Substitutions at a nanobody interface with ribosomal protein uS9

The nanobody covered a loop-rich surface of the bacterial small ribosomal subunit protein uS9, where the end of a helix ran into an acidic loop beside a patch of aromatic and other nonpolar side chains. All structures and binding outcomes described here were computational estimates, and none was measured.

Target sequence: MADRQQYYGTGRRKSSTARVFLRPGKGEIKVNNRALEDYFGRETSCMIVRQPLETVDVIGKFDIYATVVGGGISGQAGAVRLGIARALVAYDEHDLAEDAEPNPNSFRRKLRARGLLTRDSRRVERKKVGLHKARRATQYSKR

Starting nanobody: QVQLQESGGGLVQPGGSLRLSCAASGTIDIPTGRGWYRQAPGKERELVASISASGTTNYAESVEGRFTISRDNVKNTLYLQMNSLKPEDTAMYYCRDILYNSWGQGTQVTVSS

Predicted starting complex, target first:
Amino acid sequence: MADRQQYYGTGRRKSSTARVFLRPGKGEIKVNNRALEDYFGRETSCMIVRQPLETVDVIGKFDIYATVVGGGISGQAGAVRLGIARALVAYDEHDLAEDAEPNPNSFRRKLRARGLLTRDSRRVERKKVGLHKARRATQYSKR
Amino acid sequence: QVQLQESGGGLVQPGGSLRLSCAASGTIDIPTGRGWYRQAPGKERELVASISASGTTNYAESVEGRFTISRDNVKNTLYLQMNSLKPEDTAMYYCRDILYNSWGQGTQVTVSS
């Protein structure tokens, strides 16, 4: 049964792709229908996955369901981490207009400062604020 | 679960002020995104003001500069300070919690001479 409200994020790291769903809860994290510690096995990987939650101080407040495919364990942990970070941003920016005032305490700012949203390396506007690169210049036309 | 109860509505003259309150109760103990919405007779419900989990505020253009959203995390209460009220602000005002998609019962605001 689907929750009434959930927030979604995707992440890629090397060959790994993750889809992450974030719902109100008590801190359960499942990856590919297994407990986080069961799926990854290593403490280091579990810590990597939890980093976004720690950064915005929401440990134990969400249930997280992730699916991940491809790559090895380290790539998959990074992909899930990025997906969680993006889902948290979606949660924090739910009702914001595109020209909303900057908030230095926003989840986006905190997560970016810790490098947890860095997979978007196509950001080439290193000298200008407010200008964004047109990412949707190309239709996906081949499979 | 989160339950929401609005209060503070009433009848006021144009140019007057009201302060709406929305008390939240339940098992949530983190800041959530919340907002005030309104619905006038014969119109669709519209966003008036919102505050995100991290505290970013957003206002409908029609109320910017006149209304102020705020919250008290200790009391778990959301406020809407409404100044310089106009007849077109007449509506039923609803409080919403975005994480749980919960709505209050609404409080009526009527601006009339």
């Amino acid at each position: 049964m689907a929750d009434r409200q959930q927030y979604y994020g995707t992440g890629r790291r090397k060959s790994s792709t993750a889809r992450v769903f974030l719902r109100p809860g008590k801190g359960e994290i499942k990856v590919n229908n297994r407990a986080l510690e069961d799926y990854f096995g290593r403490e280091t990987s579990c810590m990597i996955v939890r980093q976004p939650l720690e950064t915005v101080d929401v440990i134990g407040k969400f249930d997280i369901y992730a699916t991940v495919v491809g790559g090895g364990i380290s790539g998959q942990a990074g992909a899930v981490r990025l997906g969680i970070a993006r889902a948290l941003v979606a949660y924090d920016e739910h009702d914001l207009a595109e020209d909303a005032e900057p908030n230095p305490n926003s989840f986006r700012r905190k997560l970016r400062a810790r490098g947890l949203l860095t997979r978007d390396s196509r950001r080439v506007e290193r000298k200008k604020v407010g200008l964004h690169k047109a990412r949707r210049a190309t239709q996906y036309s081949k499979r | 679960q989160v339950q929401l109860q609005e209060s503070g509505g009433g009848l006021v003259q144009p140019g007057g002020s009201l302060r709406l309150s929305c008390a939240a109760s339940g098992t949530i103990d983190i800041p959530t995104g919340r907002g005030w919405y309104r619905q006038a007779p014969g119109k669709e419900r519209e966003l008036v003001a919102s505050i995100s989990a991290s505290g970013t505020t957003n206002y409908a253009e029609s109320v910017e500069g006149r209304f102020t959203i705020s919250r008290d995390n200790v009391k778990n209460t959301l406020y809407l300070q409404m100044n310089s009220l106009k007849p077109e602000d007449t509506a039923m005002y609803y409080c919403r919690d975005i994480l749980y998609n919960s709505w209050g019962q609404g409080t009526q605001v009527t601006v009339s001479s």

Residues were numbered sequentially along each chain, without an antibody numbering scheme. In the starting model, CDR1 lay against target K61, F62 and Y91, CDR2 followed the stretch from D92 to F107, and CDR3 reached Y7, P24, F62, Y91 and H94. Each variant was made from, and compared with, the best design up to that point, termed the template.

1. With G to S at position 33, the nanobody was predicted to bind worse. This CDR1 glycine had only grazed target Y91, and the variant could not be placed reliably on the target. The contacts offered no clear explanation, and the starting design remained the template.

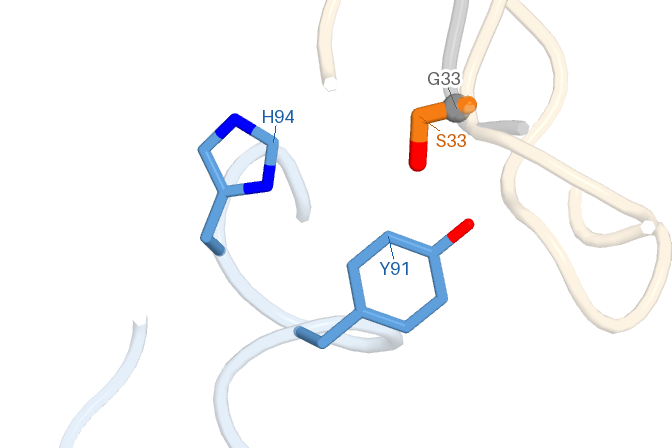
G to S at position 33 is shown with target Y91 and H94, with the old side chain in gray, the new one in orange and target residues in blue. The close-ups each come from a single predicted structure, whose polar contacts are dashed; a bond that most other predictions lack is treated as absent in the text.

2. Substituting R to M at position 96 made predicted binding far worse. The CDR3 arginine had made only glancing contact with target Q5 and H94, yet no dependable pose emerged with methionine. Its positive charge may have complemented the nearby acidic loop, which a neutral side chain could not do.

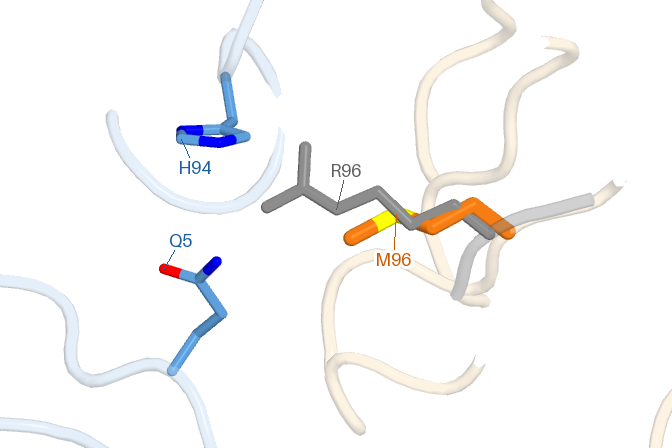
R to M at position 96 is shown beside target Q5 and H94.

3. The variant carrying S to P at position 54 was predicted to bind far worse. This CDR2 serine had hydrogen-bonded to target D92 and N103 through both backbone and side chain while resting against S106 and F107. Proline has neither a hydroxyl nor a backbone amide hydrogen, which probably explained why its binding arrangement was uncertain.

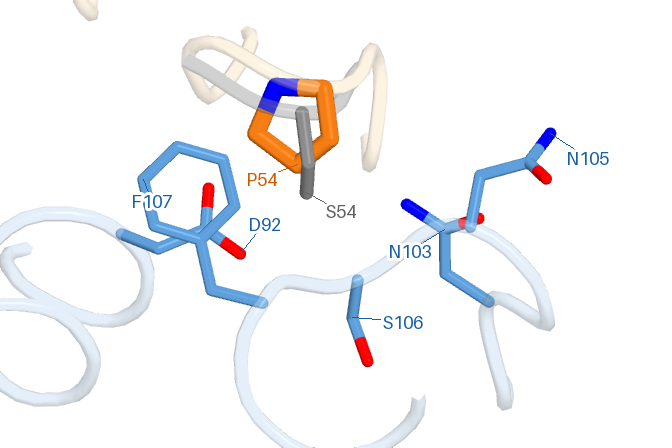
S to P at position 54, with the variant laid onto the earlier pose, is shown among target D92, N103, N105, S106 and F107.

4. Far worse binding was predicted for Y to L at position 100. The CDR3 tyrosine had lain against target P24, whereas the leucine variant had no well-defined placement. Aromatic rings often stack favorably on proline, and a branched aliphatic group may have been a poor replacement for that flat face.

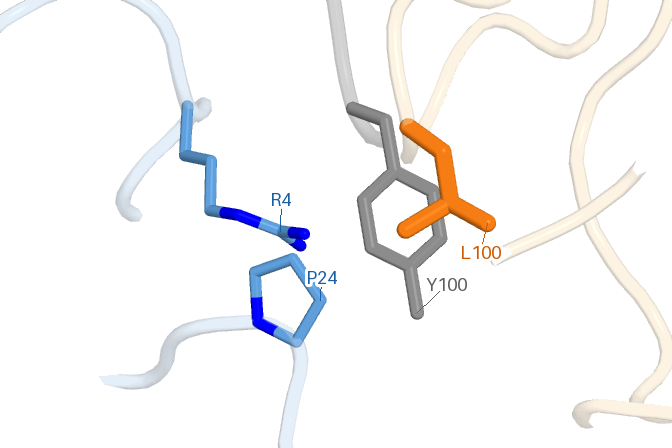
Y to L at position 100 appears with target R4 and P24.

5. Changing G to H at position 55 gave a variant predicted to bind worse. The glycine had sat at the edge of contact with target N103, and the new complex could not be modelled with confidence. Histidine may have crowded this part of CDR2 or disfavored a backbone shape accessible to glycine.

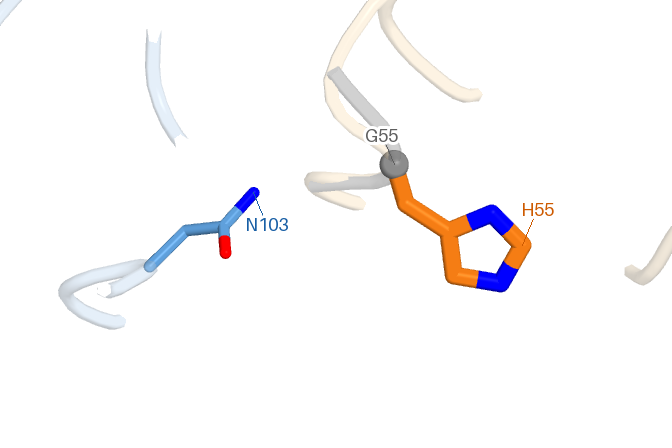
G to H at position 55 is drawn next to target N103.

6. T to I at position 57 was predicted to improve binding. Threonine had made no consistent contact, while isoleucine brought this CDR2 position into light contact with target A100 and E101. The larger, nonpolar side chain may have helped CDR2 settle along the target loop, although such marginal contacts explained little. This variant became the template.

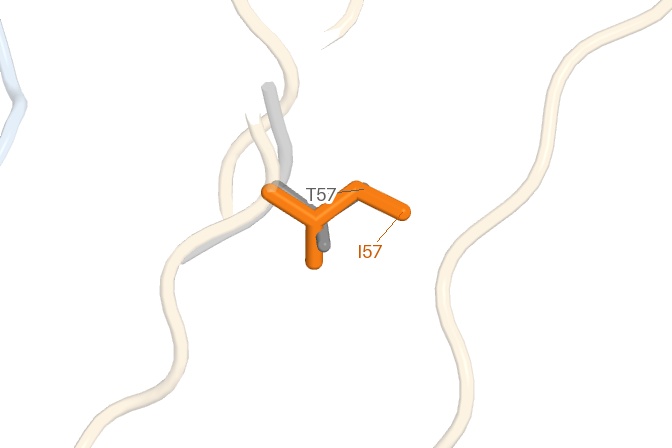
T to I at position 57 is shown with no target residue near enough to be drawn.

7. After N to S at position 58, the nanobody was predicted to bind better. The CDR2 asparagine had hydrogen-bonded to the backbone of target D95 and touched L96. Serine instead bonded to the backbone of A97 and fitted against L96, A97 and A100, suggesting that a shorter polar group let the loop approach more closely. Elsewhere, binder S50 gained a hydrogen bond to the target D95 backbone, binder I30 gained contact with target F62, and the binder P31 backbone bonded to target Y91. The substitution was carried forward alongside I57.

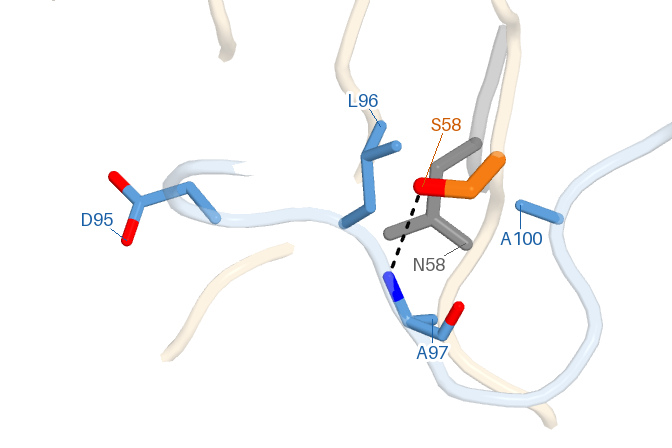
N to S at position 58 is shown with target D95, L96, A97 and A100.

8. Predicted binding became far worse with T to N at position 56. Like threonine, asparagine at this CDR2 site contacted target L96 and N103 and hydrogen-bonded to N103. The losses lay next door, where binder I57 no longer rested on target E101, nor binder S58 on target A100. The branched threonine may therefore have helped hold this segment in shape.

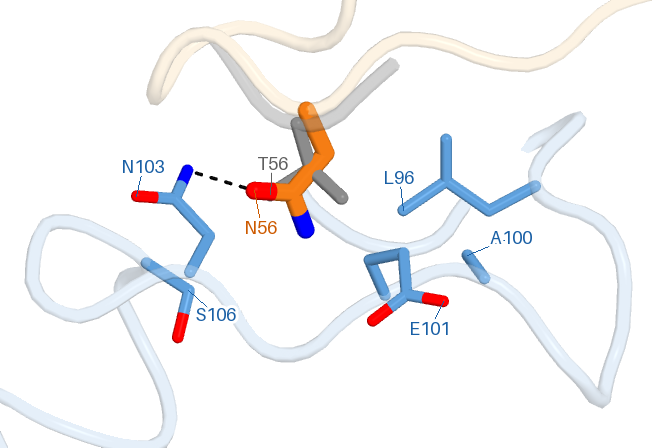
T to N at position 56 appears among target L96, A100, E101, N103 and S106.

9. N to Y at position 101 left predicted binding about the same. Tyrosine kept this CDR3 residue's contact with target Q5 and extended to D3, while binder I98 gained contact with target Y91. The added contacts brought no evident benefit, and the template kept asparagine.

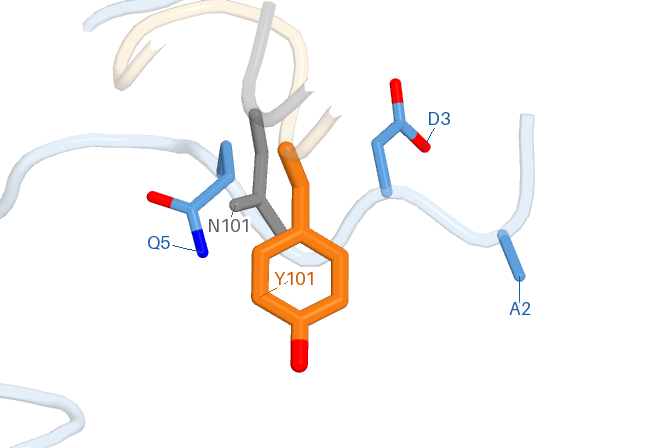
N to Y at position 101 is drawn with target A2, D3 and Q5.

10. The variant with S to I at position 52 was predicted to bind far worse. The CDR2 serine had sat against target D92 and hydrogen-bonded to it, and its replacement left no trustworthy pose. Isoleucine presumably put nonpolar bulk beside a carboxylate while depriving it of a bonding partner.

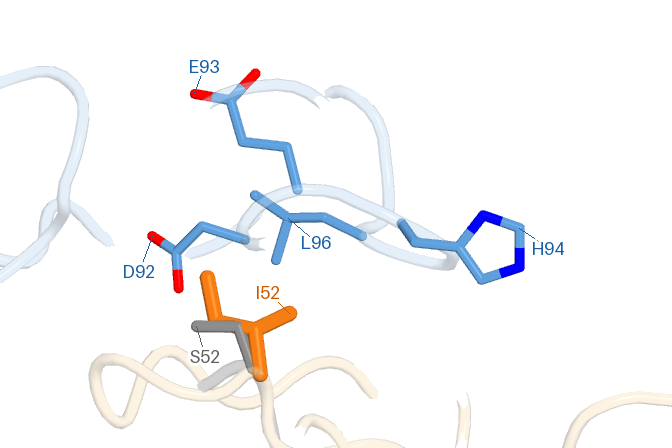
S to I at position 52 is shown beside target D92, E93, H94 and L96.

11. For T to M at position 32, the prediction was worse binding. Both side chains merely brushed target Y91. Binder I98 gained contact with that tyrosine, but binder P31 lost its backbone hydrogen bond to it, so methionine may have acted indirectly by shifting CDR1.

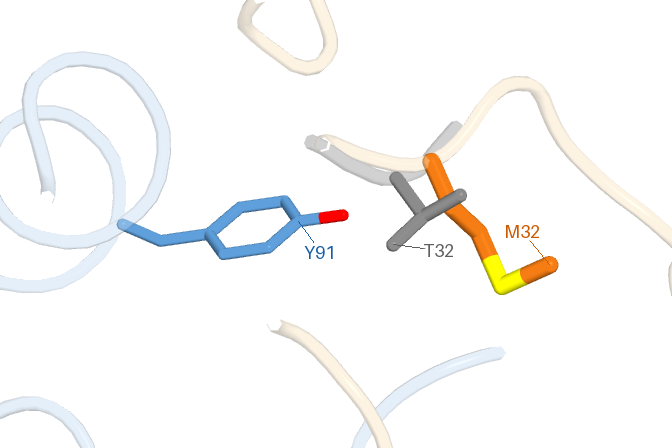
T to M at position 32 appears next to target Y91.

12. G to S at position 33, now made on the template containing I57 and S58, was predicted to bind far better. Where glycine had scarcely reached target Y91, serine lay against it and formed a backbone hydrogen bond to it, while binder P31 gave up its own. Binder I30 moved from target F62 to V58, binder A53 gained contact with target F107, and binder I98 lost contact with target D95. Because the same substitution had fared worse in variant 1, its benefit appeared to depend on the CDR2 changes, perhaps through a slightly different seating of the nanobody. This variant became the template.

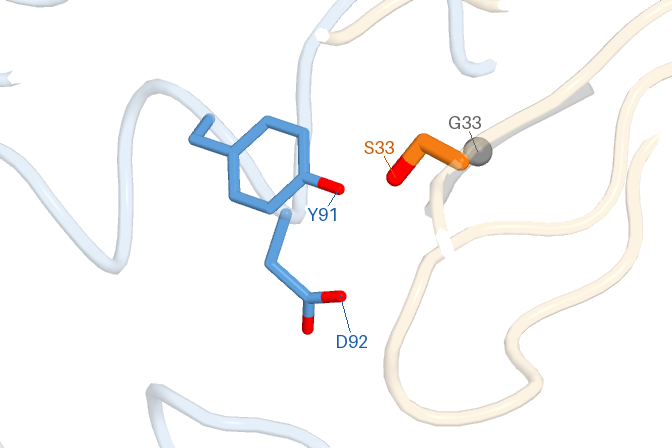
G to S at position 33 is shown with target Y91 and D92.

13. Introducing I to F at position 98 led to far worse predicted binding. The CDR3 isoleucine had pressed against target H94, with its backbone hydrogen-bonded to target Y7. Phenylalanine lost both interactions and lay on target D95, which lost its hydrogen bond to binder framework residue Y37. The ring was probably too large for the original site.

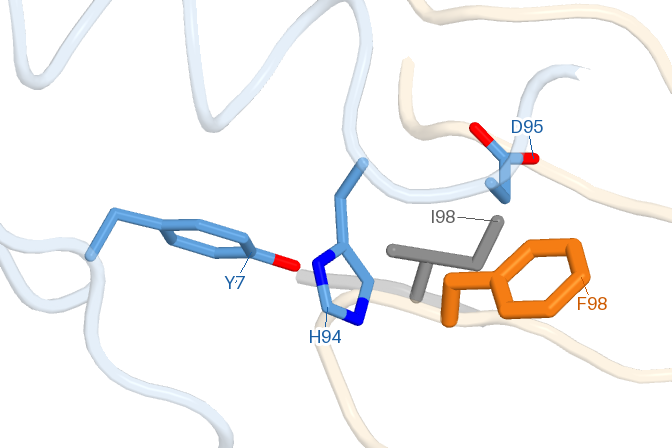
I to F at position 98 is drawn among target Y7, H94 and D95.

14. With S to L at position 33, the nanobody was predicted to bind far worse. Leucine lost serine's hold on target Y91 and found no lasting contact. Binder D29 gained packing and a backbone hydrogen bond with target K61, and binder I30 returned from target V58 to F62, but binder I57 lost its packing and backbone pairing with target E101. Leucine seemed too bulky for the arrangement that serine supported, with effects reaching CDR2.

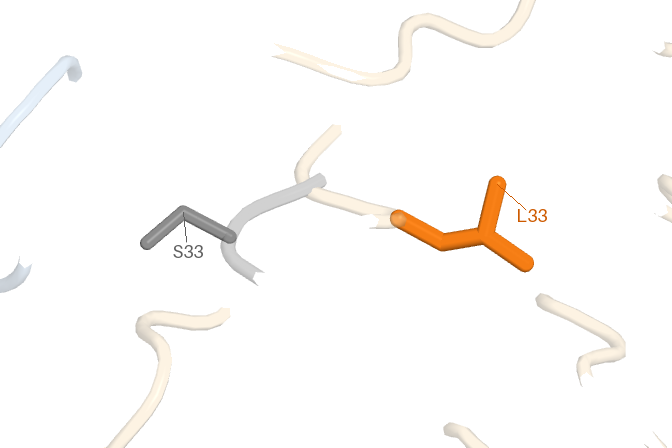
S to L at position 33 is shown with the old binder laid onto the new pose and no target residue near enough to be drawn.

15. L to V at position 99 produced a variant predicted to bind far worse. The CDR3 leucine had spanned target Y7, P24, F62 and Y91. The shorter valine no longer reached F62, although its backbone bonded to that of target Q5. Binder S33 lost its interactions with target Y91, and binder Y37 its bond to target D95. Renewed contacts of binder I30, P31 and I98 with target F62, Y91 and D95, respectively, did not compensate. Leucine's reach probably helped position the wider interface.

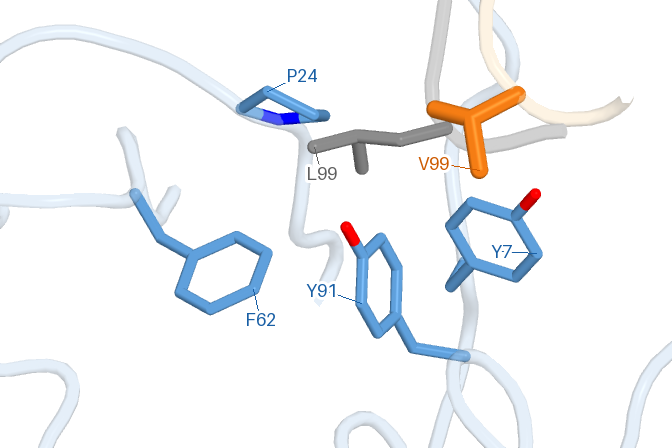
L to V at position 99 appears with target Y7, P24, F62 and Y91.

The best design overall was variant 12, which combined G to S at position 33, T to I at position 57 and N to S at position 58. Its interface was modelled with confidence, and it was predicted to bind far better than the starting nanobody.

Final nanobody: QVQLQESGGGLVQPGGSLRLSCAASGTIDIPTSRGWYRQAPGKERELVASISASGTISYAESVEGRFTISRDNVKNTLYLQMNSLKPEDTAMYYCRDILYNSWGQGTQVTVSS

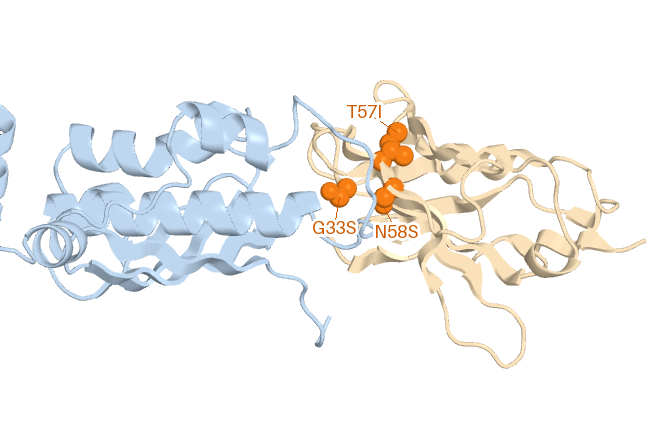
The whole final complex is shown with the target in pale blue, the binder in pale orange and the side chains that differ from the start as orange spheres.

Taken together, the predictions favored small hydroxyl-bearing residues along the target's helix end and acidic loop: binder S52 and S54 at target D92, S54 and T56 at target N103, and S58 at the backbone of target A97. Isoleucine was preferred to threonine at position 57, which in the final model paired with the backbone of target E101. With I57 and S58 present, serine at position 33 suited target Y91 better than glycine or leucine did.

In CDR3, the predictions favored closely fitted nonpolar and aromatic side chains, with I98 against target H94, L99 across the aromatic patch and Y100 on target P24. They also favored arginine at position 96, whose salt bridge to target D95 accompanied the hydrogen bond from binder Y37 in the final model. They argued against removing that charge, placing bulky residues at positions 32, 33, 52 or 55, introducing proline at 54 or asparagine at 56, and resizing the side chains at 98 to 100, even by apparently conservative substitutions.